Mutating a minibinder against a MADS-box protein

The target is a MADS-box domain-containing protein from the Pentapetalae group of flowering plants, a member of a family of transcription factors. The site comprises a strand, the helices beside it and neighboring loops.

The target sequence is: MARGKIQIKRIENPTNRQVTYSKRRNGLFKKANEITVLCDAKVSIIMLSSTGKLHEYISPSTTTKQLYDQYQKTLGIDIWSSHYERMHENLRKLKEINRNLRRQIR

The starting binder, 77 residues long, is: QLRMDVTVKGGYIWILAELEVEDEDDDDFVALYMAVQKPIPVDPDGVSAEGREKEAEELRDKVKDLLDTFADFDDDQ

Predicted structure:
Amino acid sequence: MARGKIQIKRIENPTNRQVTYSKRRNGLFKKANEITVLCDAKVSIIMLSSTGKLHEYISPSTTTKQLYDQYQKTLGIDIWSSHYERMHENLRKLKEINRNLRRQIR
Amino acid sequence: QLRMDVTVKGGYIWILAELEVEDEDDDDFVALYMAVQKPIPVDPDGVSAEGREKEAEELRDKVKDLLDTFADFDDDQ
């Protein structure tokens, strides 16, 4: 899982980048909540990390399943199913990478 | 890379967005999936094609601004 592209900027301040990413995520979810309230909208955000962790925002008035179901019903099953399966496939790939790292002897 | 699709259908504005990051740059972030649903009034007098387009554009701008702010891929910029 080592990255072949080691960025010069990262070497300068690796701790700052991790903190900045957390702040960016928190700001993103805060703005998502602002859109929810100000626009009377339902918002879902799902973020996948490189370590296989998920971070999610979902508007309080709904659930992710309800929003996806409404999307699918309104816009067509094939389009919505494709995006949902894409999330699962990315998660499956991350799980496999993690499992391979645990199993490898090299 | 930001991909955003905006659709007006069924009395709603729908936005699907995917943000694919090239930054395997060690941030704990690989992909972001966002879905937004906003109801539009279906009052025949209040829901014209121009009115729906204006509301969709306003919502799109808010979503784009949010994602552009987040998609600043060198974080400290």

Every structure and binding outcome here is predicted by computation, not measured. The binder's third strand initially pairs with the target strand from Lys42 to Leu48, while its helix lies against target Arg24, Leu28, Lys31 and Cys39. All mutations are in the binder, and each mutant is made from and compared with the parent, the best design so far.

Should the Glu18Thr/Phe29Trp/Leu32Val/Leu59Phe mutant bind worse than the parent? No, it is predicted to bind about the same, and the parent stays. Trp29 leaves target Tyr21 and Met47 for Leu48 through Ser50 and Leu94, and Phe59 reaches target Ile35. However, Thr18 loses the salt bridge to target Arg86, and Val32 only grazes target Ile45 and Met47. Gains and losses may cancel.

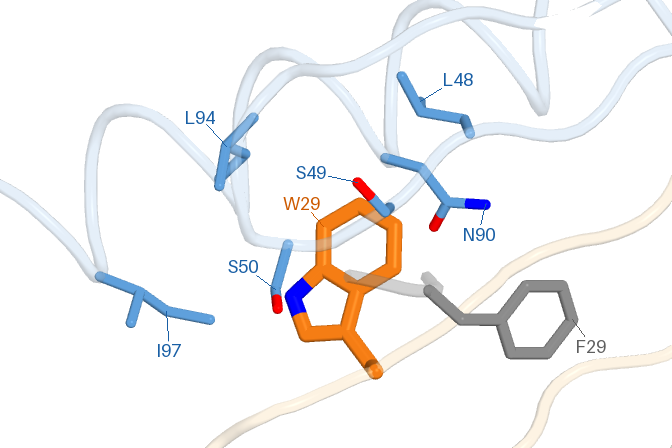
Phe29Trp near target Leu48, Ser50 and Leu94, with the old side chain gray and overlaid on the new pose, the new one orange and target residues blue. Each close-up shows one of several predicted models, with close polar atoms joined by dashes; the description keeps to bonds found in a majority of the models.

After Asp25Ala/Asp26Thr/Ala31Val/Tyr33Arg, how well does the binder bind? About as well as before, by prediction, so nothing is kept. The pose shifts, Val31 meets target Met87 and Leu91, and Ala25 rests against target Arg17, while Thr26 has no steady partner. Arg33 trades a hydrogen bond to target Asn90 for one to His83, but sits near the similarly charged Arg86.

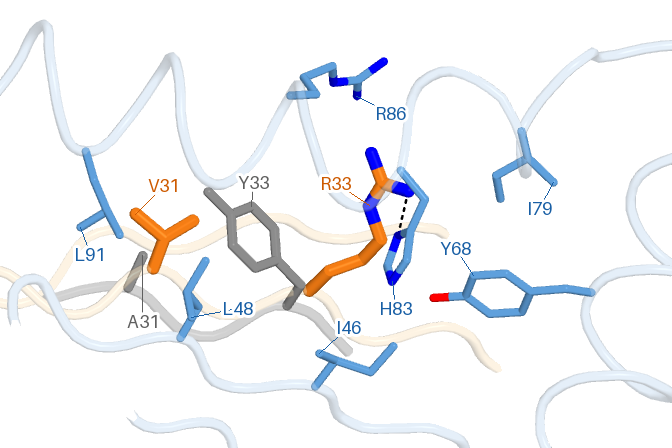
Tyr33Arg and Ala31Val with target His83, Arg86 and Leu91.

Does Thr69Leu weaken or strengthen the grip? Neither, as modelled. This helix position makes no lasting target contact with either side chain, so the added hydrophobic surface apparently has nothing to cover.

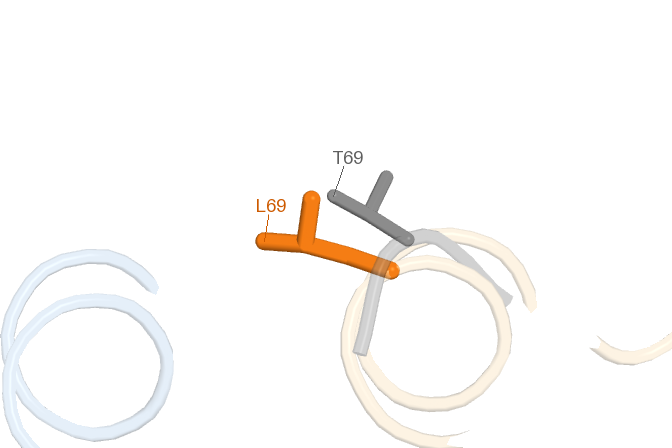
Thr69Leu, with no target residue near enough to draw.

Would you expect Asp26Glu/Ala31Trp/Lys62Met/Phe70Tyr to loosen the hold? No, the predicted hold is unchanged, although the pose moves. Tyr70 keeps the aromatic contact with target Arg24, Leu28 and Met47, while losing a backbone hydrogen bond to Arg24. Met62 touches target Cys39 as lysine did, Trp31 leans on target Leu48, and Glu26 finds no stable contact.

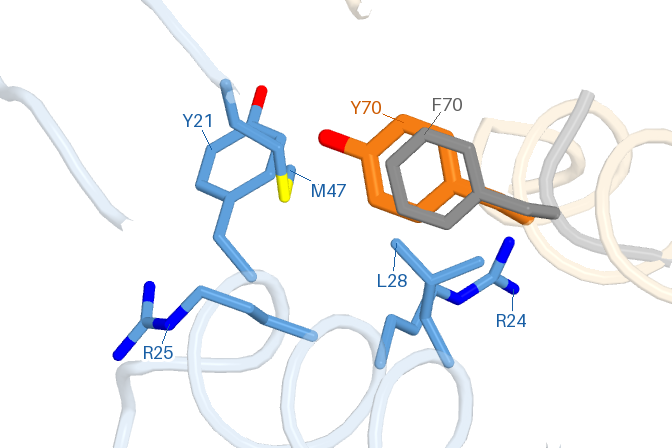
Phe70Tyr among target Arg24, Leu28 and Met47.

Would Val30Leu bind any differently from the parent? Essentially no, according to the prediction. Leucine retains the backbone bond to target Leu48 and the contacts with Ser49 and Ser50, and adds side-chain contact with Leu48 and Leu94. This extra reach brings no evident benefit.

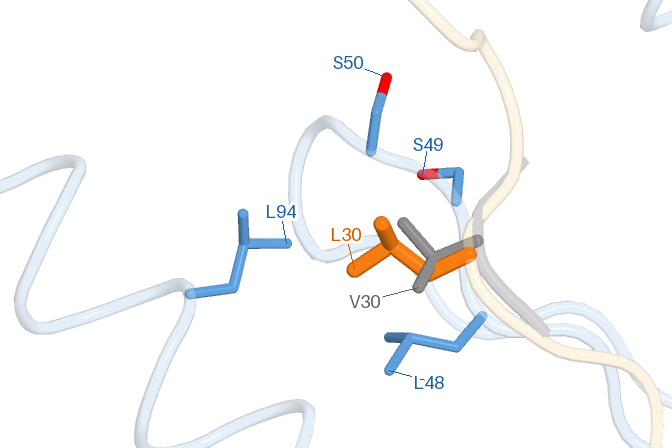
Val30Leu beside target Leu48, Ser49, Ser50 and Leu94.

Should Tyr33Arg alone bind worse than the parent? No, it is predicted to bind better and becomes the new parent. Arg33 keeps the strand pairing with target Ile46 and contact with Met87, and exchanges the hydrogen bond to Asn90 for bonds to the side chain and backbone of His83. Arginine's long reach and hydrogen-bond donors plausibly suit this spot. The pose also shifts, letting binder Asp25 bond to the backbone of target Tyr21. The earlier Arg33 mutant lacked Asp25 and lay close to target Arg86, either of which might have masked the gain.

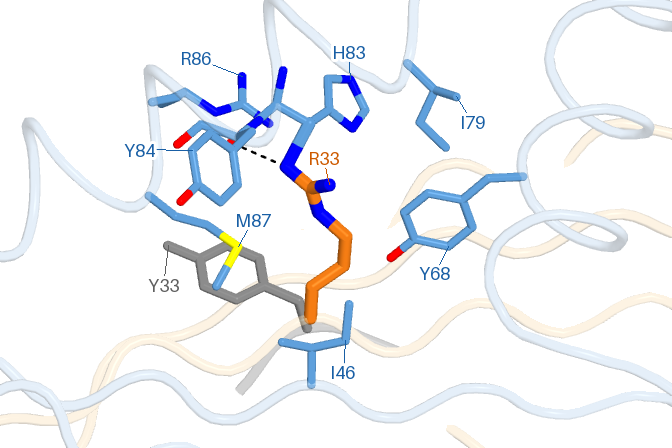
Tyr33Arg with target Ile46, His83, Arg86 and Met87.

After Glu18Ile/Glu22Ile/Ala31Glu/Phe70Val, how well does the binder bind? Less well, the prediction says, and the mutant is dropped. Val70 still touches target Leu28 but no longer reaches Arg24 or Met47. Ile18 loses the salt bridge to target Arg86, Ile22 has no steady contact, and Glu31 brings a charge beside target Met87 while losing Leu91. Shrinking Phe70 is a plausible cause, though it is not isolated.

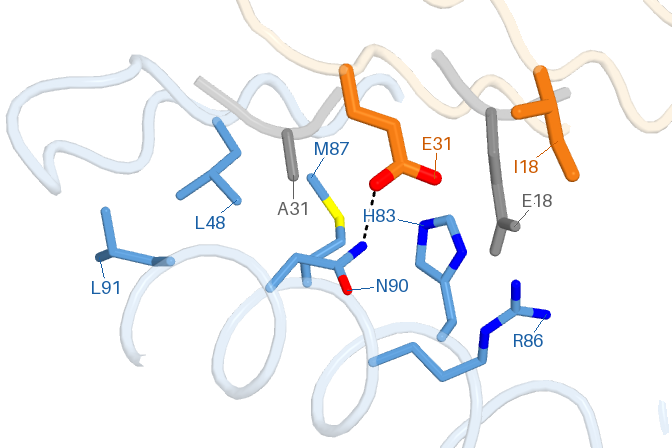
Ala31Glu and Glu18Ile near target Arg86, Met87 and Leu91.

Does Lys38Met weaken or strengthen the grip? The computed grip is essentially unchanged. Both side chains lie against target Cys39, suggesting that this contact uses lysine's hydrocarbon stem and does not need its charge.

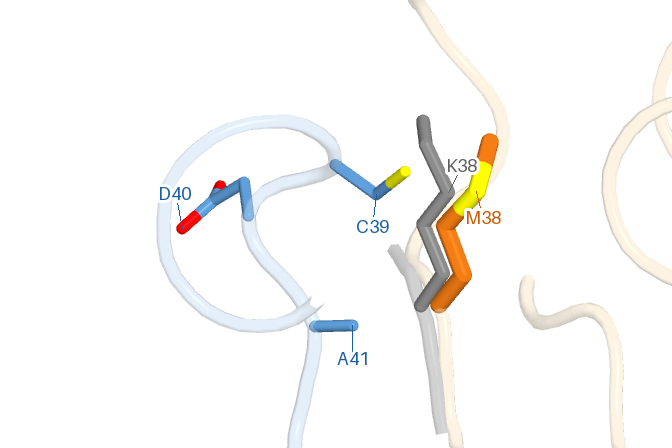
Lys38Met next to target Cys39 and Asp40.

Would you expect Pro41Arg to loosen the hold? No, the modelled hold stays the same. Proline has no steady contact, whereas arginine forms a salt bridge with target Asp40. Such a bridge between loops may gain little because water competes for both charges.

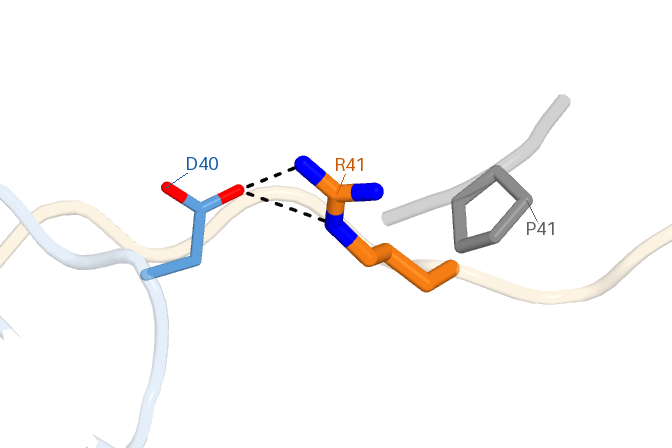
Pro41Arg with target Asp40.

Would Phe73Glu bind any differently from the parent? Not appreciably, by prediction. Glutamate stays against target Arg24 but gives up Val19, so the ring at this loop position seems dispensable.

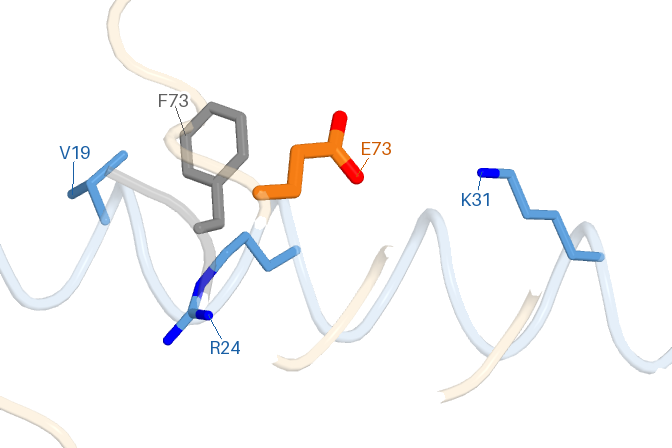
Phe73Glu near target Val19, Arg24 and Lys31.

Should Glu18Ala/Glu20Gln/Asp25Lys/Phe73Ala bind worse than the parent? Yes, it is predicted to be worse and is discarded. Ala18 loses target Arg86, Gln20 loses the hydrogen bond to target Asn90 and contact with Leu94, and Ala73 loses target Val19. Lys25 abandons the bonds to the backbone of target Tyr21 and Ser22. The pose shifts, breaking salt bridges from binder Asp26 and Asp27 to target Lys53 and Arg102. Reversing a charge in this acidic loop may unsettle it, but the other mutations could share the blame.

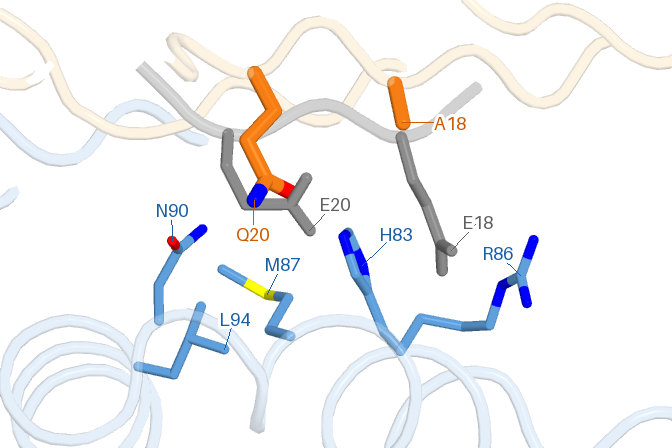
Glu20Gln and Glu18Ala with target Arg86, Asn90 and Leu94.

After Asp75Glu, how well does the binder bind? It is expected to bind about as well as before. Neither acid makes sustained contact with the target, so the longer side chain appears to change little.

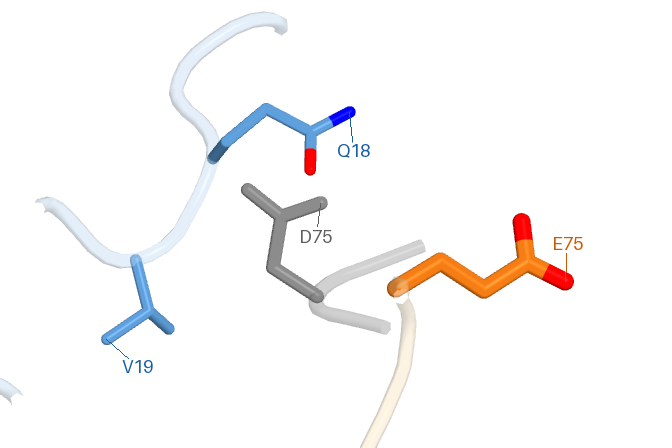
Asp75Glu near target Gln18 and Val19.

Does Phe29Arg/Ala35Leu/Val47Ile/Asp75Pro weaken or strengthen the grip? It strengthens the predicted grip, and all four mutations enter the parent. Leu35 preserves the backbone bond to target Ser44 and now nestles against Leu67, Tyr68 and Tyr71, a hydrophobic patch beyond alanine's reach. Arg29 keeps its backbone bond to target Ser50 but loses Leu94 and Asn98, while Ile47 and Pro75 have no steady target contacts. Leu35 is the likeliest contributor, although it is never tested alone. The gain comes despite losing binder Glu18's bridge to target Arg86 and Glu20's bond to Asn90, so neither appears essential.

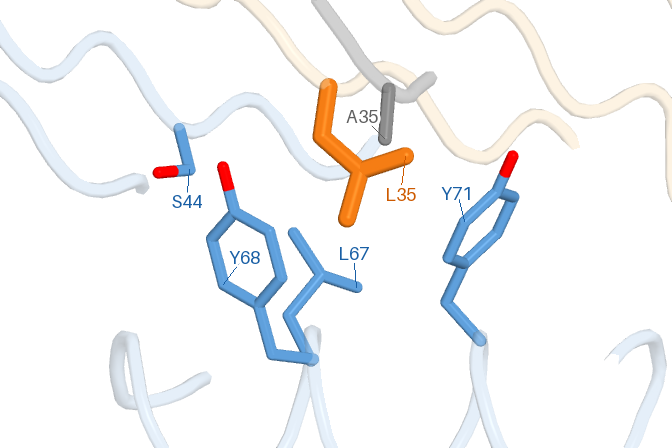
Ala35Leu with target Ser44, Leu67, Tyr68 and Tyr71.

Would you expect Lys62Arg to loosen the hold? No, the computed hold is about the same, and lysine stays. Arginine touches target Cys39 much as lysine and methionine do, suggesting that various long side chains can serve here.

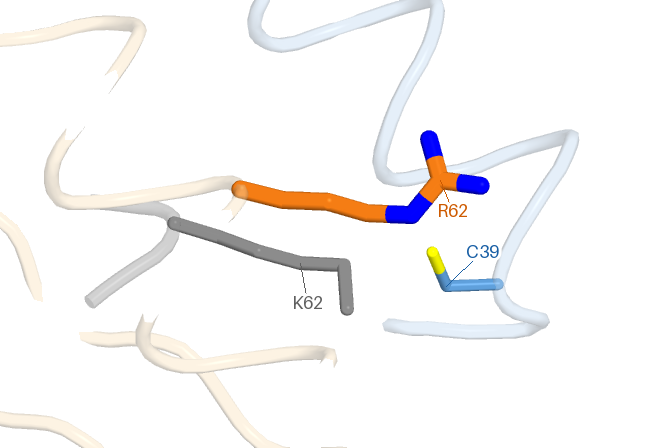
Lys62Arg beside target Cys39.

Would Asp28Glu/Met34Val/Lys62Arg/Phe70Glu bind any differently from the parent? Yes, it is predicted to bind more weakly and is set aside. In a shifted pose, Glu28 keeps target Thr51 and Lys53 but loses the hydrogen bonds that the shorter aspartate makes to Ser49 and Ser50. Val34 loses target Val43, and Glu70 leaves target Arg24, Leu28 and Met47, merely brushing Gly27. Since Lys62Arg alone is neutral, these losses are the likelier causes, with a charge at position 70 seeming ill suited to the leucine and methionine.

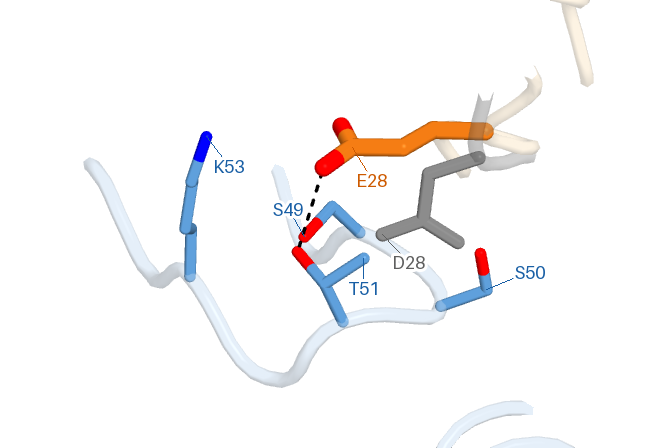
Asp28Glu with target Ser49, Ser50, Thr51 and Lys53, the old binder overlaid on the new pose.

Should Thr7Val/Glu24Ile/Arg33His/Leu66Phe bind worse than the parent? Yes, predicted binding is worse, so the parent stands. Ile24 forfeits a salt bridge to target Arg24. His33 touches target Met87 instead of Tyr68, where arginine lies in this parent, and the pose shifts, costing binder Asp25 its bond to target Tyr21. Val7 keeps target Leu75, and Phe66 even adds target Ala32, Ile35 and Ile45. That broader contact apparently fails to compensate, though no single mutation can be blamed.

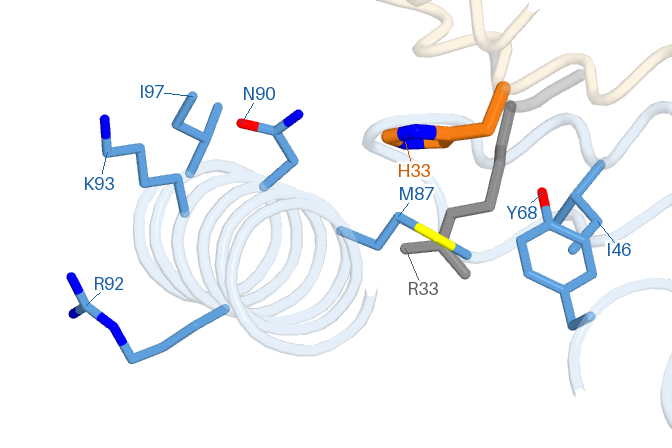
Arg33His near target Ile46, Tyr68 and Met87.

After Ala31Val, how well does the binder bind? About as well as before, in the prediction, so alanine stays. Valine keeps the backbone bond to target Leu48 and adds contact with Leu94, suggesting that strand pairing matters more here than side-chain size.

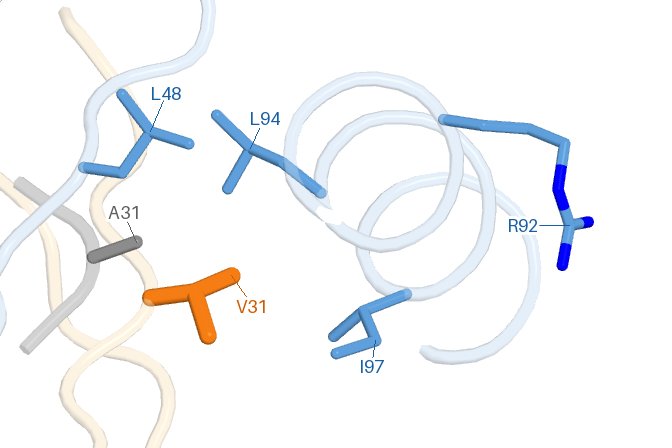
Ala31Val with target Leu48 and Leu94.

The best design overall carries Phe29Arg/Tyr33Arg/Ala35Leu/Val47Ile/Asp75Pro. It is predicted to bind better than the starting binder, with a confidently modelled interface.

Its sequence is: QLRMDVTVKGGYIWILAELEVEDEDDDDRVALRMLVQKPIPVDPDGISAEGREKEAEELRDKVKDLLDTFADFDPDQ

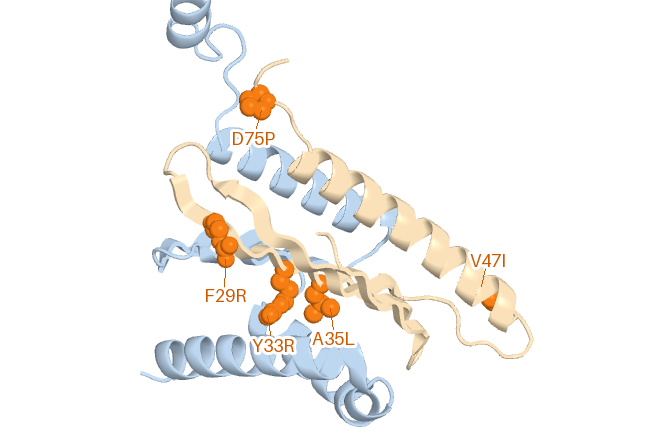
The final complex, with the target pale blue, the binder pale orange and side chains that differ from the start as orange spheres.

The predictions favor a binder strand whose positions 29, 31, 33, 35 and 37 pair through the backbone with target Ser50, Leu48, Ile46, Ser44 and Lys42. Arginine at 33 is the only improvement shown in isolation, although its side-chain partners vary with the pose. A hydrophobic residue such as leucine at 35 appears to suit target Leu67, Tyr68 and Tyr71, with binder Trp14 and Leu16 covering the same helix. Binder Leu32 and Met34 cover target Val43, Ile45 and Met47.

The predictions also favor an aromatic ring at binder position 70, against target Arg24, Leu28 and Met47, and acidic residues at binder positions 24, 25, 26 and 28, which engage target Arg24, Lys53, the Tyr21 backbone and Ser49 through Thr51. They caution against a small or charged residue at 70, a positive charge at 25 and disruption of the bonds made by Glu24 and Asp28, though this evidence comes from combined mutations. The single substitutions tried at binder positions 30, 31, 38, 41, 62, 69, 73 and 75 leave predicted binding about the same, so an added contact is not enough reason to keep a mutation.